# Side-chain swaps in a minibinder for nicotinamide-nucleotide adenylyltransferase 1

The target is nicotinamide-nucleotide adenylyltransferase 1 from Sulfolobales.

Target sequence: MRALFPGRFQPFHLGHLQVVKWLLDRYEELIIMIGSGQESHSPYNPFTAGERLVMVKESLAETGIDLRKVVIFPVMESFTSKNWIRIVEMYSPHFDVIISGNPLVYTVAKEAGYMVERVPMFNRDIYNATRIRKLIMENDLKWMECVPKSVSQFIRDIKGDERIRDVTKNDYTED

Starting binder: MSDRDIAIPGFAAIEHDDVVYFVWFVIDRDGDITVSVEAADGSTPVSDEVRAEAIEYVRRLYER

All structures and binding effects described here are computed, not observed in experiments.

## The sheet and helix contacts

Step 1 is Y62V. The binder's Tyr62, in its helix, rests against the target's Ser92 and Pro93. Which way does binding move?

Result: Downward; binding is predicted to deteriorate. Val62 only grazes the target's Tyr91. The binder's Phe25 also loses the target's Val71, and its Leu61 loses a backbone hydrogen bond with the target's His94. Valine is probably too short to replace a ring here.

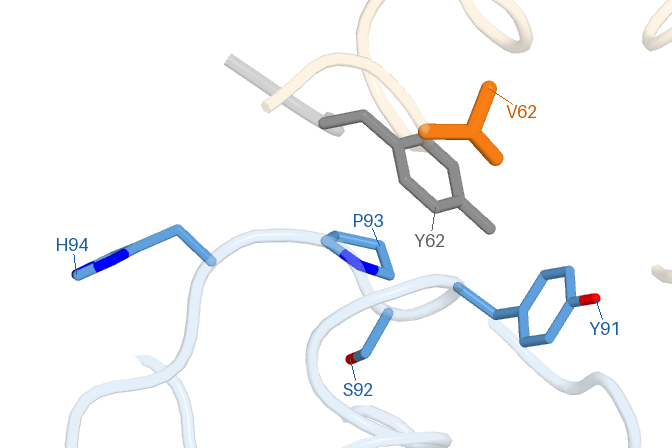
Y62V beside the target's Tyr91, Ser92, Pro93 and His94, with the old side chain gray, the new one orange and target residues blue. The close-ups each come from a single predicted structure, whose polar contacts are dashed; the text counts only contacts that most of the models share.

Step 2 is A13V, in the binder's first strand, where Ala13 sits against the target's Leu67 and Arg68. Is it worth making?

Result: Probably not; binding is predicted to fall. Val13 keeps both partners and the binder's Arg4 gains the target's Met90, but the binder's Phe11 and Phe22 lose Leu67. The branched side chain may crowd these rings away.

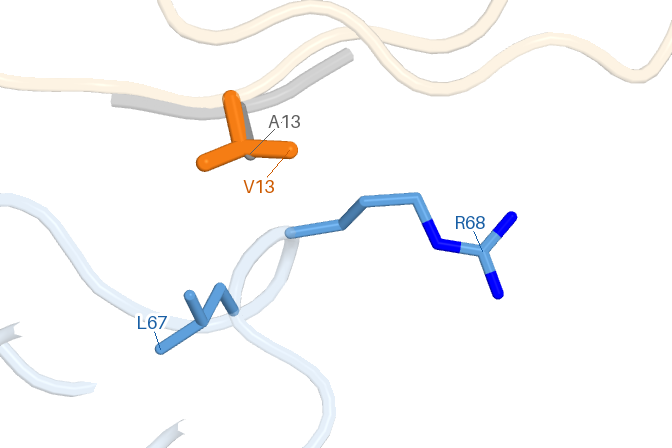
A13V with the target's Leu67 and Arg68.

Step 3 pairs R4F with Y57K. The binder's loop residue Arg4 brushes the target's Met90 and Tyr91, while its helix residue Tyr57 brushes the target's Glu29 and Arg68. Does the pair hurt binding?

Result: No, it is predicted to help, and both swaps are carried forward. Phe4 settles against Met90 and Tyr91, and the binder's new Lys57 hydrogen-bonds to the backbone of Arg68. A ring suits the largely nonpolar patch and lysine is a flexible donor, but neither swap can be credited alone.

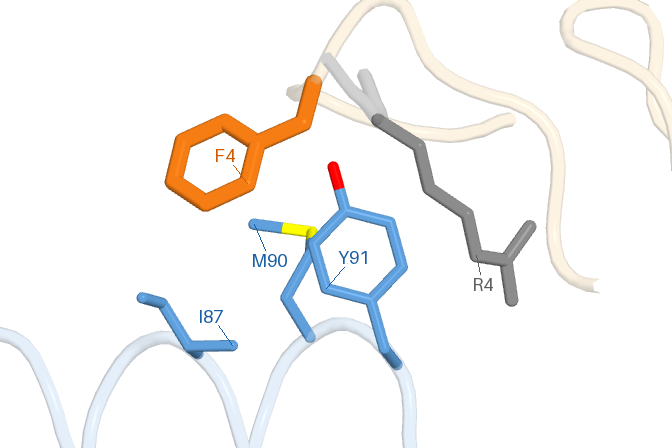
R4F with the target's Ile87, Met90 and Tyr91.

Step 4 is W24D, in the binder's second strand, where Trp24 covers the target's Leu53 and Lys57. Would this variant be preferred over the best design so far?

Result: No, the design with tryptophan is expected to bind better. Asp24 forms a salt bridge with the target's Lys57, but the binder's Phe11 loses Leu53 and its Phe22 loses that lysine. The charge pair apparently cannot repay the lost nonpolar cover.

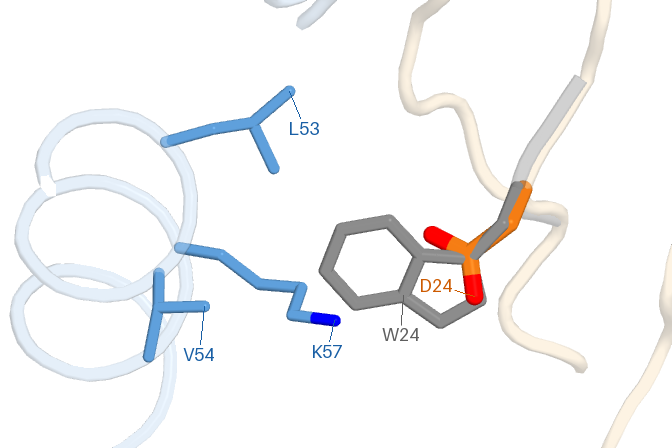
W24D with the target's Leu53, Val54 and Lys57.

## The loops at either end of the binder

Step 5 is D3V. The binder's Asp3 has no lasting contact with the target. Does valine make a stronger partner?

Result: No, an equivalent one is predicted, and Asp3 stays. Val3 just reaches the target's Met90 and Tyr91, probably burying too little surface to matter.

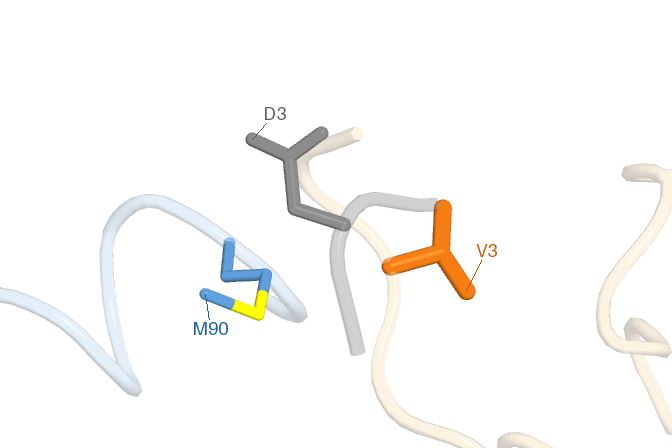
D3V with the target's Met90.

Step 6 is R64S. The binder's last residue, Arg64, leans on and hydrogen-bonds to the target's His94, close to the like charge of the target's Arg2. True or false: the variant binds less well than the best design so far?

Result: False; it is predicted to bind about as well, and Arg64 stays. Ser64 only skims His94. Relief from repulsion may offset the lost contact, or this chain end may simply contribute little.

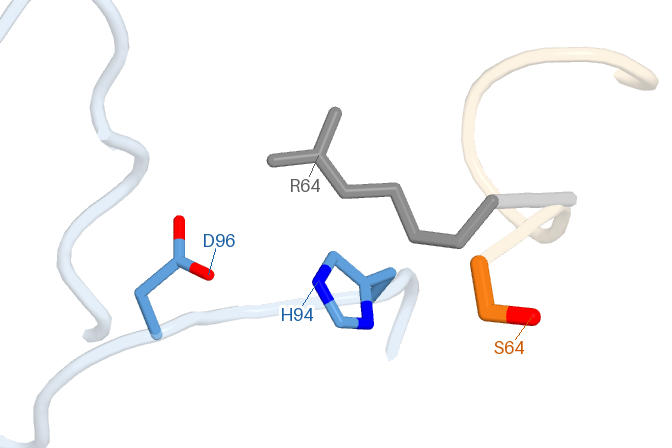
R64S with the target's His94 and Asp96.

Step 7 is I6Y. The binder's loop residue Ile6 lies against the target's Met76 and Tyr91. In which direction does binding change?

Result: Upward; binding is predicted to improve, and Tyr6 joins the best design so far. It keeps both partners and adds a hydrogen bond to the backbone of Met76, although the binder's Phe11 loses the target's Leu53. Tyrosine likely suits the site because its ring preserves nonpolar contact while its hydroxyl reaches a polar backbone group.

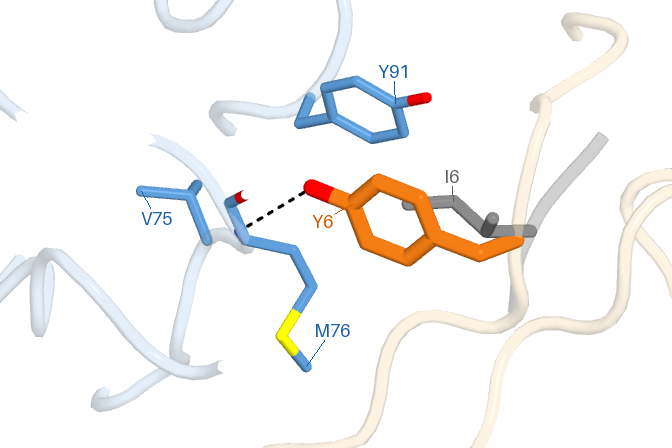
I6Y with the target's Val75, Met76 and Tyr91.

## The sheet and its flanking loops

Step 8 is F22Y, in the binder's second strand, where Phe22 meets the target's Lys57 and Leu67. Is the extra hydroxyl worth having?

Result: Not for binding; no real change is expected, and Phe22 stays. Tyr22 has the same partners and gains no hydrogen bond to the target, so the ring seems to do the work.

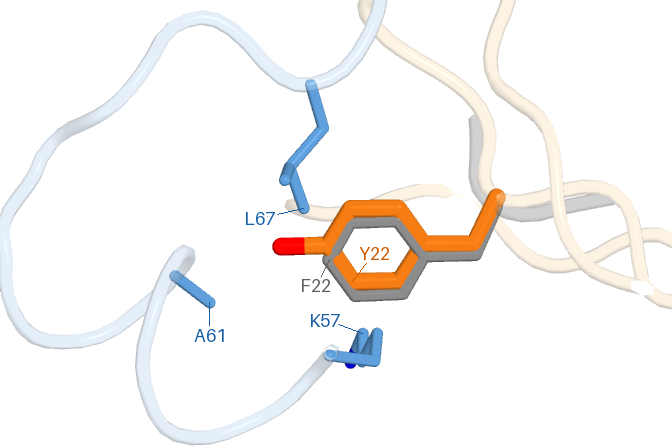
F22Y with the target's Lys57, Ala61 and Leu67.

Step 9 combines G10R and A13V in the binder's first strand. Gly10 lightly touches the target's Leu53, Ile72 and Phe73, and Ala13 sits against its Leu67 and Arg68. Do these swaps harm binding?

Result: Yes, predicted binding suffers severely. Arg10 lies on Phe73 and Val13 keeps its partners, but the binder shifts position. Its Phe4 leaves the target's Tyr91, and its Asp5 and Tyr6 lose their hydrogen bonds to Tyr91 and Met76, respectively. A13V is already unfavorable in step 2. The larger fall suggests that arginine also fits poorly in glycine's space, though G10R is not tested alone.

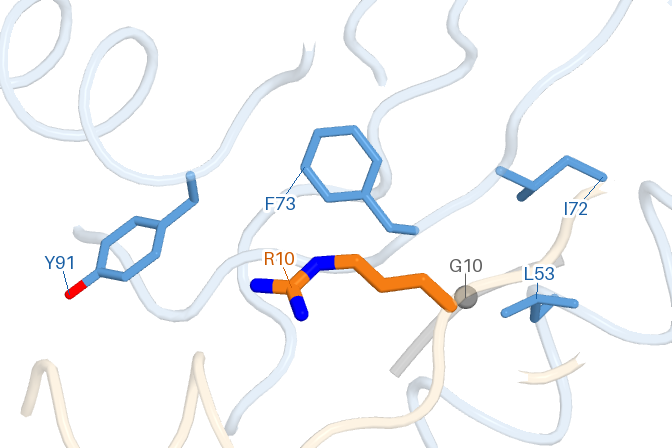
G10R with the target's Leu53, Ile72, Phe73 and Tyr91.

Step 10 is F4M. The binder's Phe4 rests on the target's Tyr91. Would methionine be preferred for engaging the target?

Result: No; neither is predicted to bind better, and Phe4 stays. Met4 has no persistent target contact, so the ring appears dispensable. This hints that Y57K matters more in step 3, without proving it.

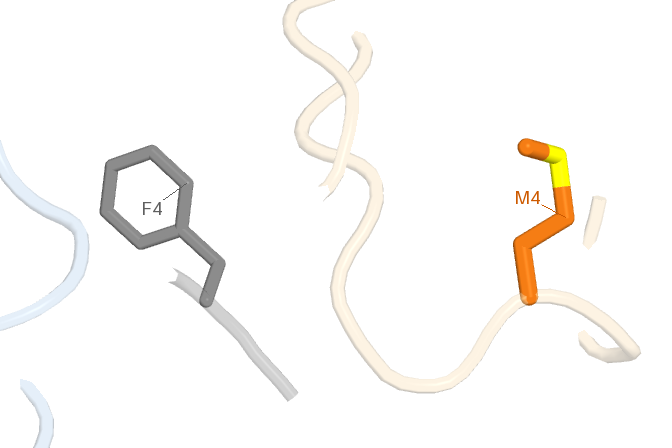
F4M, with the old binder overlaid on the new pose and no target residue near enough to draw.

Step 11 is R64A. The binder's Arg64 now simply leans on the target's His94. Does alanine give the target a stronger partner?

Result: No, the two come out about equal in the prediction, and Arg64 stays. Ala64 makes only faint contact with His94. As with serine, shortening this side chain seems to cost little.

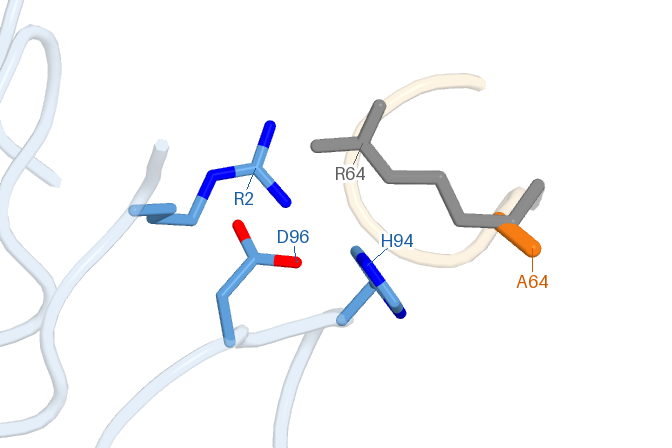
R64A with the target's Arg2, His94 and Asp96.

Step 12 joins F4R and I14L. The binder's Phe4 lies on the target's Tyr91, and its first-strand Ile14 grazes the target's Arg68. True or false: the pair weakens binding?

Result: False; computed binding is about the same, and neither swap is kept. Arg4 contacts the target's Met90 and Tyr91 and hydrogen-bonds to the Met90 backbone, while Leu14 still only grazes Arg68. Unless the effects cancel, both positions are tolerant.

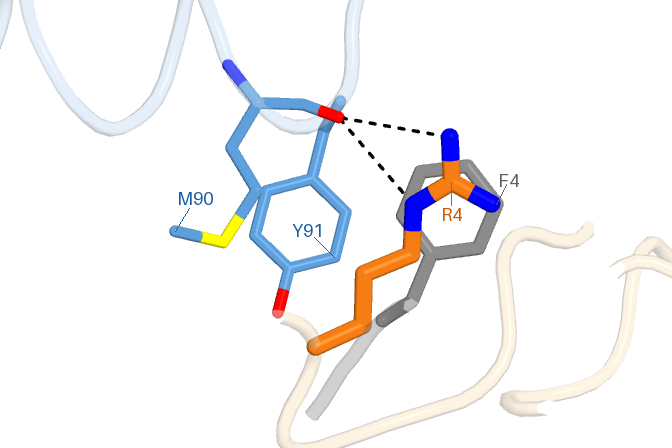
F4R with the target's Met90 and Tyr91.

## Along the binder's first strand

Step 13 combines I8Y and E15Q. The binder's Ile8 nestles against the target's Phe73 and Tyr91, and its Glu15 forms a salt bridge with the target's Arg68. Which way does binding go?

Result: Downward; the prediction is for weaker binding. Tyr8 meets the target's Ala49 instead, and Gln15 touches Arg68 without the salt bridge. The binder's Asp5 and Tyr6 also lose their hydrogen bonds to the target's Tyr91 and Met76. The lost charge pair, the relocated side chain or both could be responsible.

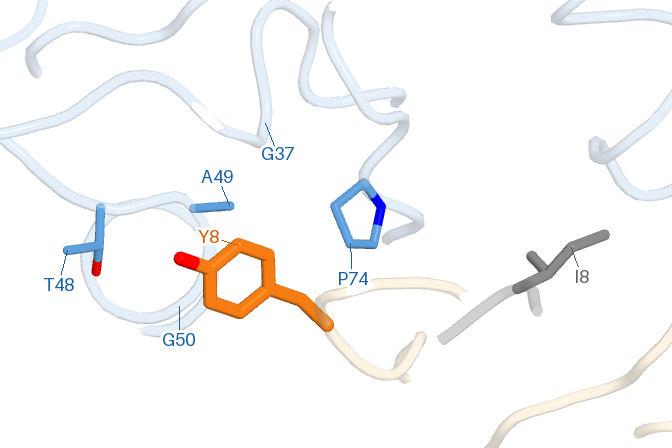
I8Y, with the old binder overlaid on the new pose, near the target's Gly37, Thr48, Ala49, Gly50 and Pro74.

Step 14 is I8W alone, again replacing the binder's isoleucine beside the target's Phe73 and Tyr91. Is it worthwhile?

Result: Not for binding; little change is expected, and Ile8 stays. Trp8 keeps both partners. A large ring evidently can fit, so size alone is unlikely to explain step 13.

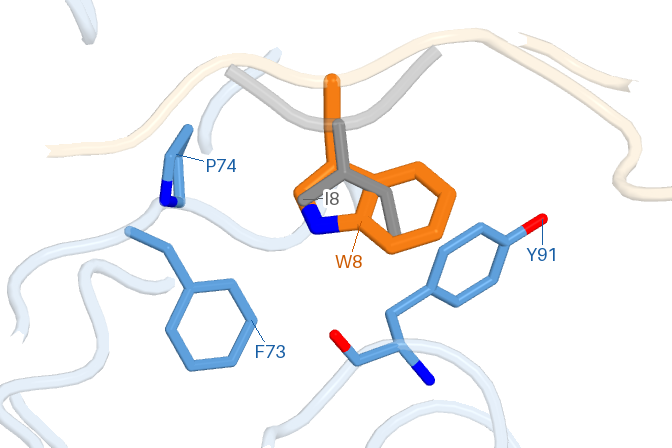
I8W with the target's Phe73, Pro74 and Tyr91.

Step 15 is A12R. The binder's Ala12 makes slight contact with the target's Val70. Does the swap hurt?

Result: Yes, binding is predicted to suffer. Arg12 only brushes the target's Arg68, Val70 and Val71, while the binder's Lys57 and Tyr62 lose their hydrogen bonds to the backbones of the target's Arg68 and Tyr91. A long, positive side chain near Arg68 may unsettle the helix contacts.

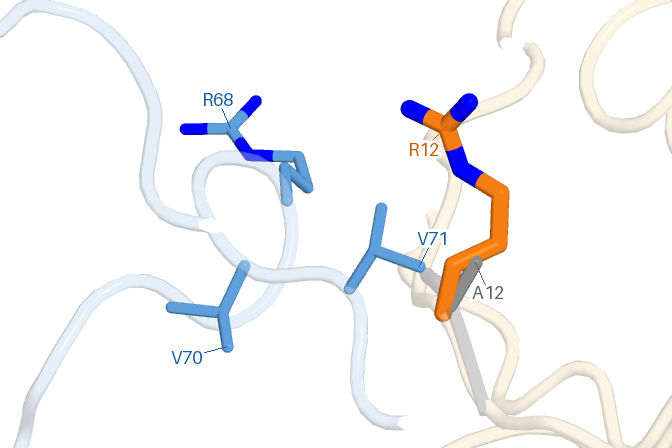
A12R with the target's Arg68, Val70 and Val71.

## Around the target's Tyr91 and His94

Step 16 pairs D5M with R64A. The backbone of the binder's Asp5 hydrogen-bonds to the target's Tyr91, and its Arg64 leans on the target's His94. Is this variant preferable to the best design so far?

Result: No; neither has a predicted edge, and both swaps are dropped. Met5 keeps the hydrogen bond, which needs no particular side chain, and Ala64 skims His94. With R64A neutral alone, D5M probably changes little too.

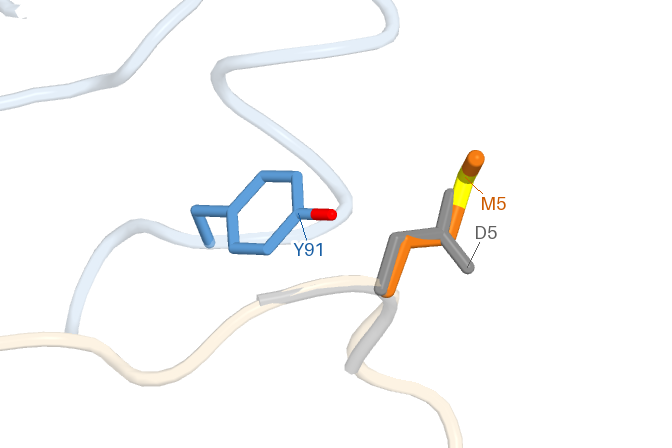
D5M with the target's Tyr91.

Step 17 is Y62W. The binder's Tyr62 rests on the target's Ser92 and Pro93 and hydrogen-bonds to the backbone of its Tyr91. Does tryptophan make a stronger partner?

Result: Yes, a stronger one is predicted, and Trp62 is kept. It retains Pro93 and the hydrogen bond, and reaches the target's Val71 and Phe73 in place of Ser92. The binder's Arg64 gains a hydrogen bond to the backbone of the target's Glu89, while its Leu61 loses backbone bonds to the target's Arg2 and His94. The broader ring likely covers more nonpolar surface while still offering a donor, consistent with the predicted loss for valine.

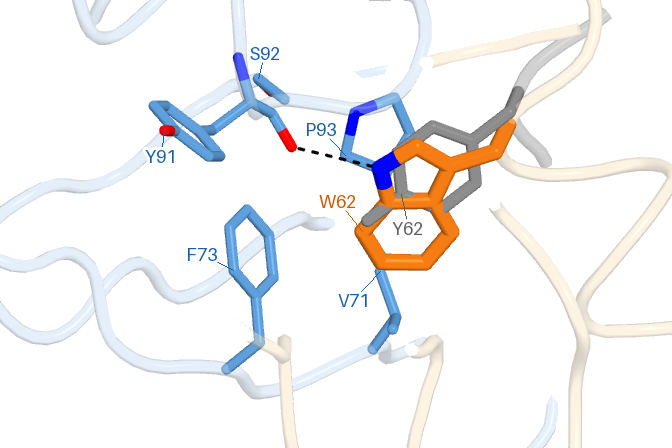
Y62W with the target's Val71, Phe73, Tyr91, Ser92 and Pro93.

## What the target wants from a binder

The best design overall carries R4F, I6Y, Y57K and Y62W. It has a confidently modelled interface and is predicted to bind far better than the starting binder.

Final binder: MSDFDYAIPGFAAIEHDDVVYFVWFVIDRDGDITVSVEAADGSTPVSDEVRAEAIEKVRRLWER

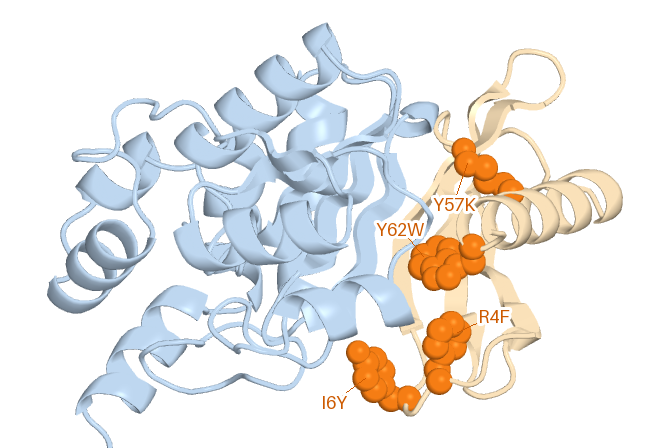
The whole final complex, with the target pale blue, the binder pale orange and side chains that differ from the start as orange spheres.

The predictions favor a binder strand laid along the target's own, with the binder's Phe11 hydrogen-bonded backbone to backbone with the target's Ile72. Aromatic residues at binder positions 11, 22 and 24 cover the target's Leu53, Lys57 and Leu67, and either phenylalanine or tyrosine serves at 22. The binder's Pro9 on the target's Pro74, and its Phe25 and Leu61 on the target's Val71, add nonpolar contact, though none is swapped.

The clearest predicted gains come from rings that also hydrogen-bond to the target's backbone: the binder's Tyr6 at Met76, and its Trp62 at Tyr91. The binder's Lys57 and Glu15 both engage the target's Arg68 and seem worth keeping, although neither is tested alone. Binder position 8 accepts isoleucine or tryptophan against the target's Phe73 and Tyr91, and positions 3, 4, 5, 14 and 64 appear tolerant.

The predictions argue against extra bulk at the binder's Ala12, Ala13 and probably Gly10, against shrinking position 62 to valine, and against trading the nonpolar cover of Trp24 for a salt bridge.